Side-chain replacements in an antibody against a DUF4325 protein

The target is a DUF4325 domain-containing protein from Bacteroidales.

Target sequence: MCTINIKEVLESQNSLPNAGKILYNTIVDAIASDDKVVANMEGVSSLPSVFLNVSIGKIIDEYDMETLKSHIMFSKITRHQADRLKDYLLRYNQSPRSVSELK

Starting antibody Fv, numbered sequentially along each chain: VH: EVQLVQSGAEVKKPGESLKISCKGSGYLLIQAAIGWVRQMPGKGLEWMGYIDPFWDLKRYSEKFKVQVTISADKSISTAYLQWSSLKASDTAMYYCARDPPWQSPLSEDHVWGQGTLVTVSS VL: DIVMTQTPLSLSVTPGQPASISCRSSQSLLTSSGKNQLHWYLQKPGQSPQLLIYEASNRYSGVPDRFSGSGSGTDFTLKISRVEAEDVGVYYCMQTRTNRSTFGQGTKVEIK

A model of the two together, with the target as the first chain:
Amino acid sequence: MCTINIKEVLESQNSLPNAGKILYNTIVDAIASDDKVVANMEGVSSLPSVFLNVSIGKIIDEYDMETLKSHIMFSKITRHQADRLKDYLLRYNQSPRSVSELK
Amino acid sequence: EVQLVQSGAEVKKPGESLKISCKGSGYLLIQAAIGWVRQMPGKGLEWMGYIDPFWDLKRYSEKFKVQVTISADKSISTAYLQWSSLKASDTAMYYCARDPPWQSPLSEDHVWGQGTLVTVSS
Amino acid sequence: DIVMTQTPLSLSVTPGQPASISCRSSQSLLTSSGKNQLHWYLQKPGQSPQLLIYEASNRYSGVPDRFSGSGSGTDFTLKISRVEAEDVGVYYCMQTRTNRSTFGQGTKVEIK
């Protein structure tokens, strides 16, 4: 497993696209290695769409939702953070079948 | 303190349905997967499957894939194991556990339920 | 599914003597991050299983240092340097390398 600290990534980068690219590359490396990313969410105050679009959104675009789900988990996630991620992911469920899978 | 508390022992007849529960406390259910393990009388441990409540992602052992249903209700922090039609061979102890706990960076979060004894007899 | 094979299936040990249990997997359990997804559990009589060793060699919190794990890839060993009466039970290896975990058959450890 490959651990990544999301608060540290967001704070260490000069831009949200650069922070998102770090997470994106970590997931791509895990996909190529048949591994899983543990994304530590402790202390993350917000998850801007720009960050998510370049990271998990880009994984969905380039692979699919099932590939994302099978290669990442979120440690220390709060209810608020989980609600934000689920709300973001709704944009990728444009068919009725996809909406039912999110329940 | 992280805990998993399972529902009480069950005595059932073949053909009856059953749903047993595993309630988590001291953490958010979406922070870890919940796995189910069967132990037949005098036998070893058998992994049945798990649910990841964050993704609503289920995985089953090939052996149990069509025999049981695993589910969760995040609003009450509870995972479930369910049979539509019990057989005498389903007589066993059933454990829930946070699975896989080593995918969490906090190893102190590894917890098993106390077990639910299910007896299926005519 | 990955098959996990334990040897021996039963072990009778004089108190204070060492014990060794082998676990072999049908596929490598080593990840690209260098971690072996192999864990050891003890089930004492009448109790739920308890974690002893995670990722092949790391002792879980509260586990005595007489327990040690070693190995990599497909071959793993649990060692008890001096068996005590409280160590009686069934020992299982378990793999989590894939999303379909599997247990070994178990090794029953008894005191002579």

All structures and binding outcomes here are computed predictions, untested by experiment.

The first variant is heavy Ile30Met, in CDR-H1, where isoleucine brushes target Ile77 and Ala82. The binder is predicted to underperform the starting design by a wide margin. It has no reliable pose, so the cause is uncertain, though flexible methionine may support the loop less well than branched isoleucine.

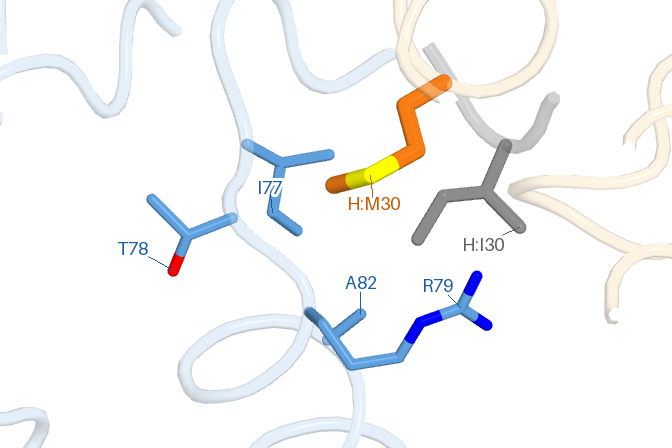
Heavy Ile30Met overlaid on the earlier pose near target Ile77 and Ala82, with the old side chain gray, the new one orange and target residues blue. In every panel, a dashed line is a polar contact in that particular model; the description keeps to bonds found in a majority of the models.

Heavy Ile30Tyr puts an aromatic ring in place of the same isoleucine. Following this replacement, the modelled complex is less stable. Tyrosine rests against target Arg79, the pose shifts, and heavy Phe54 picks up target Leu89. The ring may fit only by displacing the binder.

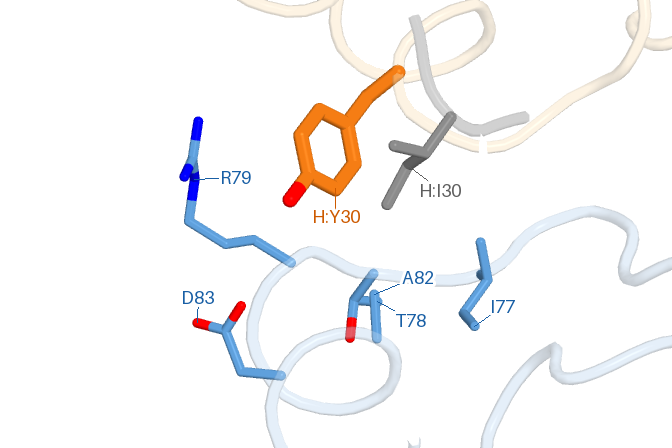
Heavy Ile30Tyr near target Ile77, Arg79 and Ala82.

Heavy Pro105Leu comes paired with light Ser32Arg. The proline grazes target Asn40, and the serine grazes target Ser33 and Asp35. The computed verdict is strongly detrimental. No dependable pose emerges, and neither replacement can be blamed alone.

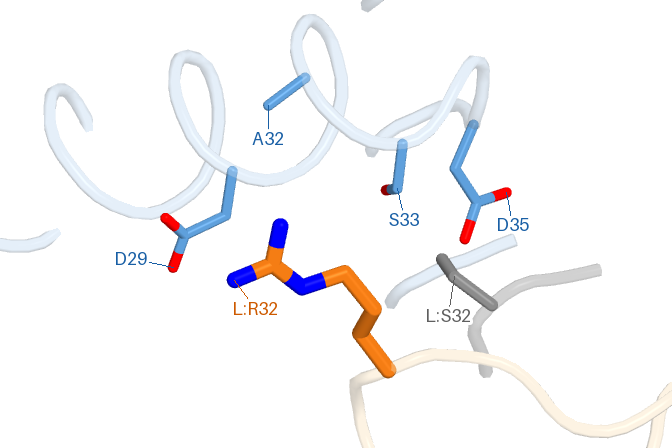
Light Ser32Arg near target Ser33 and Asp35.

Heavy Asp52Asn removes a charge from a CDR-H2 position with no steady target contact. For this binder, predicted association is favored over the starting design, and it becomes the working design. Asparagine lightly touches target Met73. A neutral amide is plausibly easier than a carboxylate to shield from water beside that nonpolar side chain.

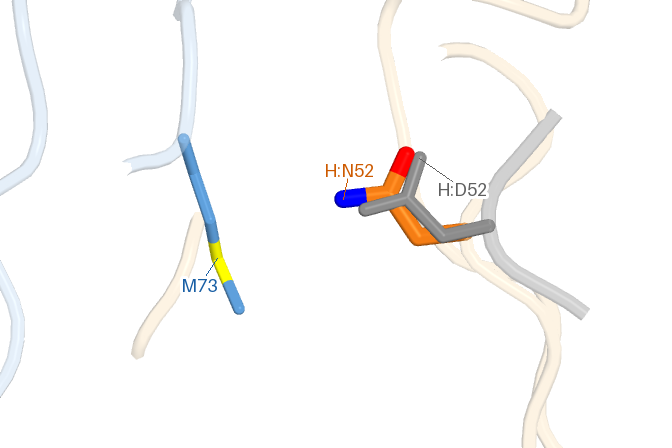
Heavy Asp52Asn beside target Met73.

The next variant combines heavy Ile30Trp and heavy Arg59Asn. The isoleucine skims target Ile77, Ala82 and Lys86, while the arginine just reaches target Ser70. The predicted grip loosens sharply, leaving no trustworthy pose. Crowding by tryptophan would fit the earlier losses at heavy position 30, but either replacement could be responsible.

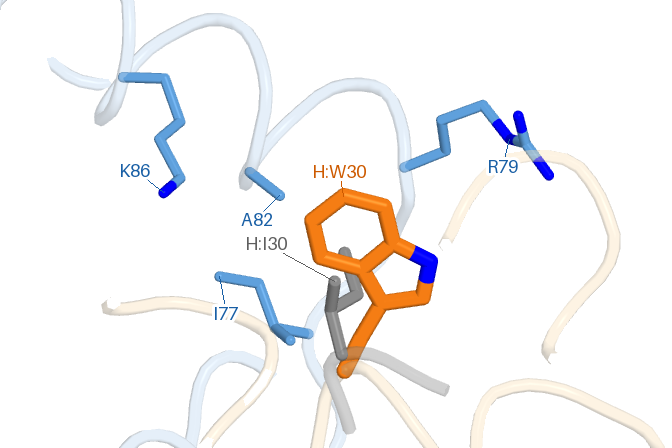
Heavy Ile30Trp near target Ile77, Ala82 and Lys86.

Heavy Trp55Tyr alters a CDR-H2 residue that nestles against target Leu68, Lys69, Ile72, Phe74 and Leu89 and hydrogen bonds to the Ile72 backbone. The binder is predicted to fall far short of the working design. No pose is convincing. Although aromatic, tyrosine probably cannot reproduce both the indole's broad surface and its hydrogen bond geometry.

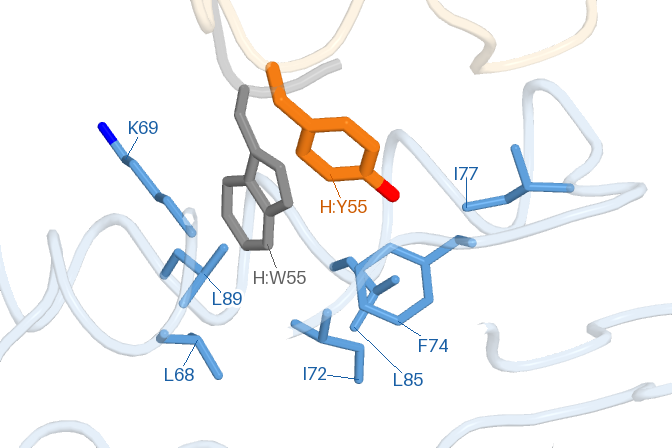
Heavy Trp55Tyr overlaid on the earlier pose near target Leu68, Ile72 and Phe74.

Heavy Leu28Trp enlarges a CDR-H1 residue lying against target Thr78 and Arg79. With this replacement, the computed complex is much less stable. Its arrangement is uncertain, but the rigid indole may be too bulky for leucine's place.

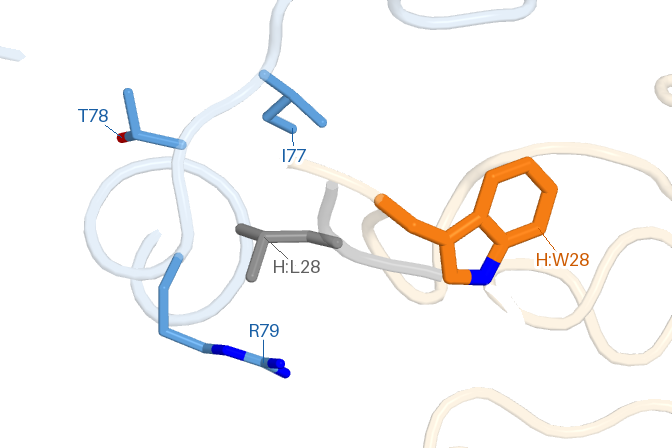
Heavy Leu28Trp overlaid on the earlier pose near target Thr78 and Arg79.

Heavy Leu28Ala trims that same leucine to a methyl group. The predicted effect is severely detrimental, again without a reliable pose. Alanine is probably too short to cover target Thr78 and the hydrocarbon stem of Arg79. Together, the two replacements suggest a need for medium size here.

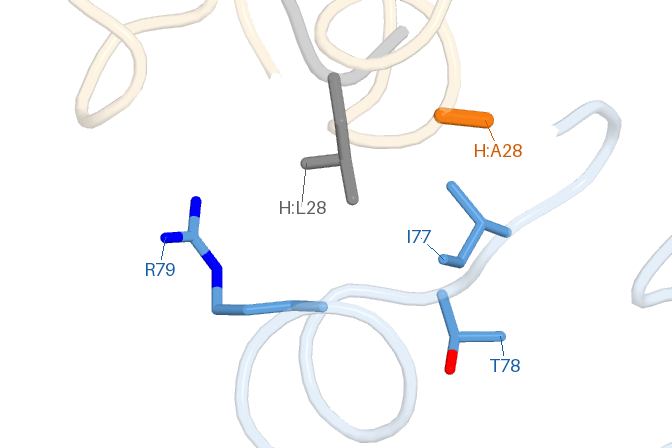
Heavy Leu28Ala near target Thr78 and Arg79.

Heavy Ala33Pro changes a CDR-H1 residue that makes no consistent target contact. Modelled association is favored over the working design, and the replacement is carried forward. Proline sits against target Met73, the heavy Phe54 backbone gains a hydrogen bond to target Lys86, and heavy Gln103 meets target Val38. The ring likely helps by adding nonpolar surface while restraining the backbone.

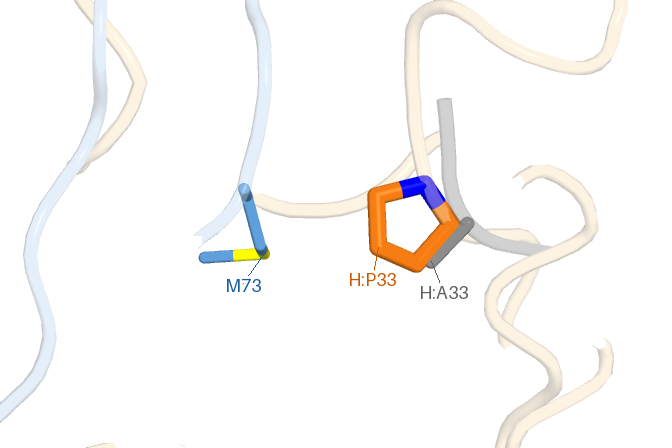
Heavy Ala33Pro beside target Met73.

Heavy Tyr50Trp enlarges a CDR-H2 ring in marginal contact with target Lys36. The predicted grip neither tightens nor loosens appreciably, so tyrosine stays. Tryptophan finds no steady partner. Elsewhere, heavy Leu57 meets target Lys69, heavy Pro101 meets target Val38, and heavy Gln103 trades Val38 for a hydrogen bond to target Thr3. Heavy Trp102 loses target Met1, and these gains and losses may cancel.

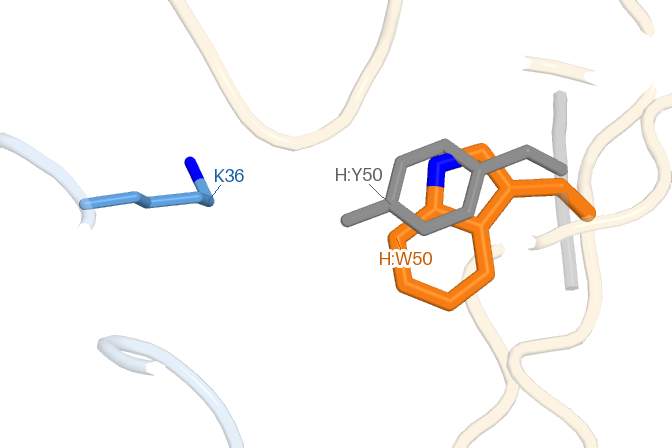
Heavy Tyr50Trp near target Lys36.

Heavy Glu108Gln neutralizes a CDR-H3 residue with no lasting target contact. The binder is predicted to perform like the working design, which is kept. Glutamine also stays clear of the target, probably explaining the indifference. The salt bridge from heavy Arg59 to target Glu66 disappears at little apparent cost, as does packing between heavy Gln103 and target Val38.

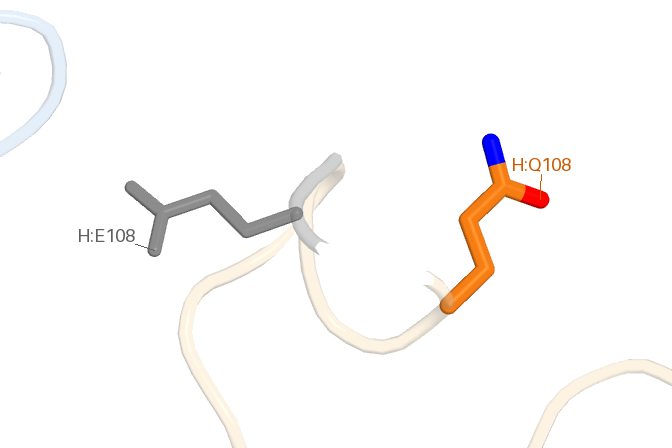
Heavy Glu108Gln, with the old binder overlaid on the new pose and no target residue close enough to draw.

Heavy Phe54Trp arrives with light Asn99Asp. The phenylalanine lies against target Phe74, Ala82, Leu85 and Lys86, its backbone hydrogen bonding to Lys86, while the asparagine hydrogen bonds to target Lys36. Following both replacements, the modelled complex is far less stable and has no settled pose. Tryptophan may overfill the largely nonpolar site, but its effect cannot be separated from that of the new charge.

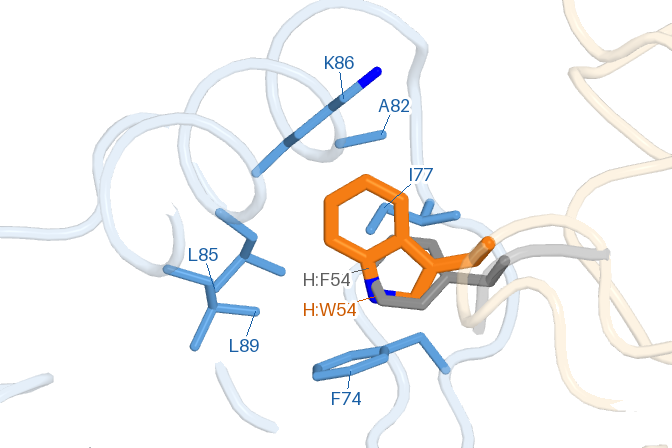
Heavy Phe54Trp near target Phe74, Ala82, Leu85 and Lys86.

Heavy Gln31Tyr replaces a CDR-H1 residue that rests on target Lys76 and Ile77 and hydrogen bonds to the Ile77 backbone. The computed verdict is heavily detrimental. Tyrosine contacts target Ile77 and Ala82 without that bond. Heavy Leu28, Ile30 and Pro33 lose their packing against target Arg79, Ile77 and Met73, respectively. This unseating of the loop seems to outweigh new contacts from heavy Trp55 to target Ile72 and light Ser33 to target Cys2.

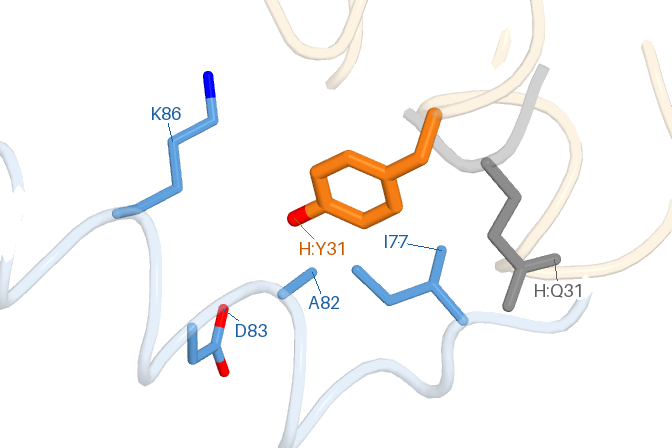
Heavy Gln31Tyr near target Ile77 and Ala82, with the old binder overlaid on the new pose.

Light Ser33Leu changes a CDR-L1 residue that brushes target Met1 and Asp35. For this binder, predicted association is disfavored relative to the working design. Leucine leans on target Cys2, and heavy Arg59 loses its salt bridge to target Glu66. That loss is tolerated in heavy Glu108Gln, so the contacts do not clearly explain the decline.

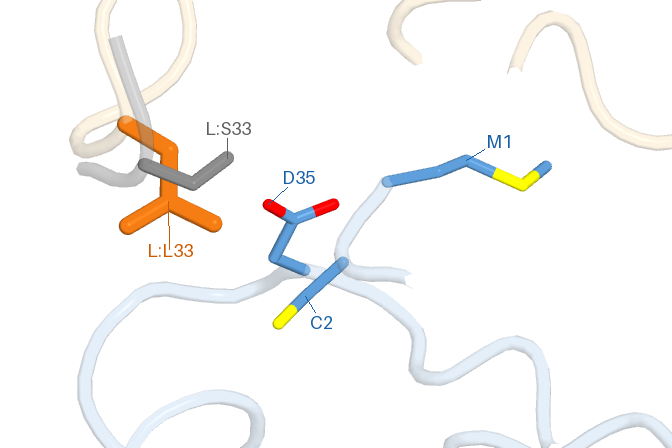
Light Ser33Leu near target Met1, Cys2 and Asp35.

Heavy Trp55Leu is paired with heavy Leu57Phe. The tryptophan covers target Leu68, Lys69, Phe74 and Leu89 and bonds to the Ile72 backbone, while the leucine grazes target Glu66, Lys69 and Ser70. The modelled grip loosens greatly, with no credible pose. Losing the indole is a likely cause, though the added phenylalanine may contribute.

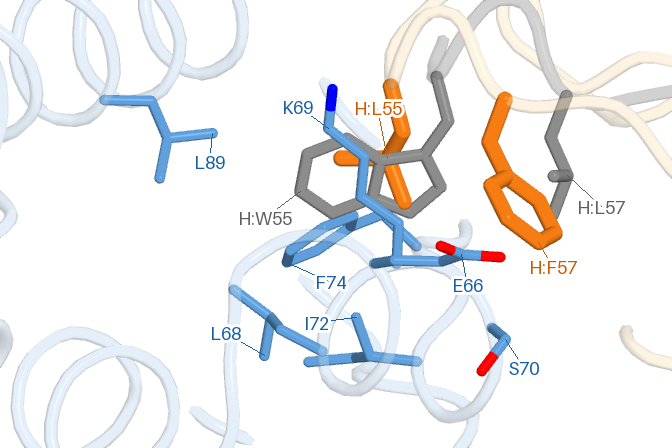
Heavy Trp55Leu and Leu57Phe near target Lys69, Ser70, Ile72 and Phe74.

Heavy Lys58Thr and heavy Pro101Ala alter CDR-H2 and CDR-H3 residues that both lack steady target contacts. The binder is predicted to outperform the working design, and both are kept. Threonine stays off the target, while alanine lightly touches target Met1 and Lys36. Heavy Trp102 exchanges target Met1 for Lys36 and His71, heavy Leu57 gains target Lys69, and heavy Gln103 loses target Val38. Removing proline may let CDR-H3 resettle, but neither replacement can take sole credit.

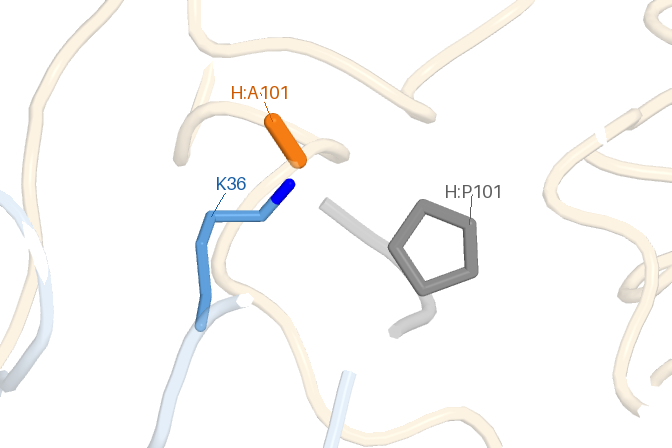
Heavy Pro101Ala near target Lys36, with the old binder overlaid on the new pose.

Heavy Trp55Ile puts a branched side chain where tryptophan covers the patch around target Phe74 and bonds to the target Ile72 backbone. Following this replacement, the predicted complex is far less stable, and its pose is unresolved. Isoleucine is smaller and has no side-chain hydrogen bond donor, suggesting that hydrophobicity alone is insufficient.

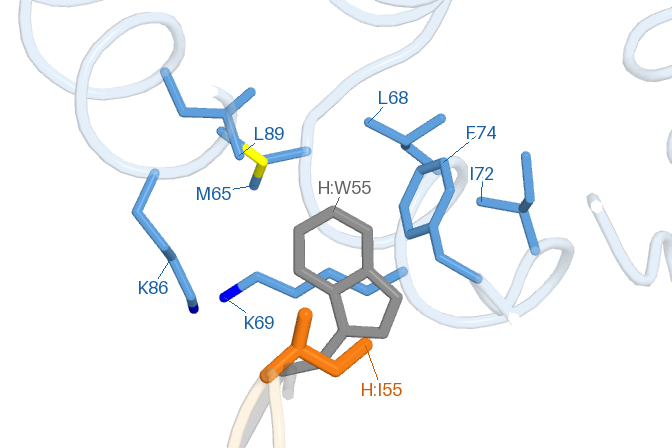
Heavy Trp55Ile overlaid on the earlier pose near target Leu68, Ile72 and Phe74.

The best design carries heavy Ala33Pro, Asp52Asn, Lys58Thr and Pro101Ala. It is predicted to bind far better than the start, with a confidently modelled interface.

Its sequence: VH: EVQLVQSGAEVKKPGESLKISCKGSGYLLIQAPIGWVRQMPGKGLEWMGYINPFWDLTRYSEKFKVQVTISADKSISTAYLQWSSLKASDTAMYYCARDPAWQSPLSEDHVWGQGTLVTVSS VL: DIVMTQTPLSLSVTPGQPASISCRSSQSLLTSSGKNQLHWYLQKPGQSPQLLIYEASNRYSGVPDRFSGSGSGTDFTLKISRVEAEDVGVYYCMQTRTNRSTFGQGTKVEIK

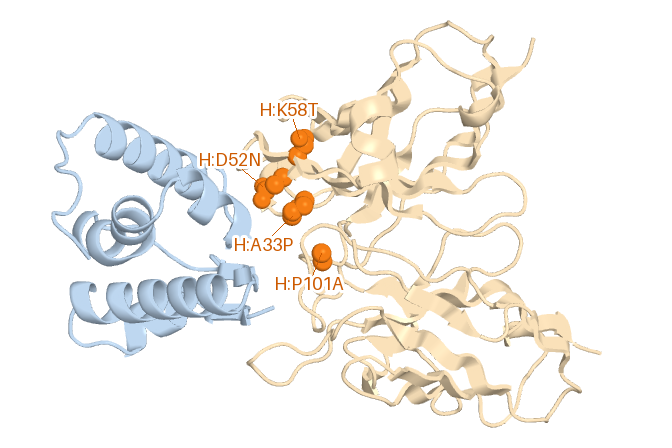
The whole final complex, with the target pale blue, the binder pale orange and side chains that differ from the start as orange spheres.

Against this target, the predictions favor an aromatic pair, heavy Phe54 and Trp55, on the largely nonpolar surface around target Phe74, with the indole bonding to the target Ile72 backbone. Along target Lys76 to Arg79, they favor medium-sized aliphatic residues at heavy positions 28 and 30, plus heavy Gln31 to bond with the target backbone. Beside target Met73, they prefer compact heavy Pro33 and neutral heavy Asn52. In the best model, heavy Trp102 spans target Lys36 and Ser70 to Met73, while light Ser32, Thr96 and Arg97 add hydrogen bonds to target Ser33, Asp34 and Lys36, though none of these binder residues is varied alone.

The predictions argue against shrinking heavy Trp55, making heavy Leu28 much larger or smaller, lengthening heavy Ile30, trading heavy Gln31 for a ring, or putting leucine at light position 33. They favor keeping the main contacts intact and making modest changes beside them.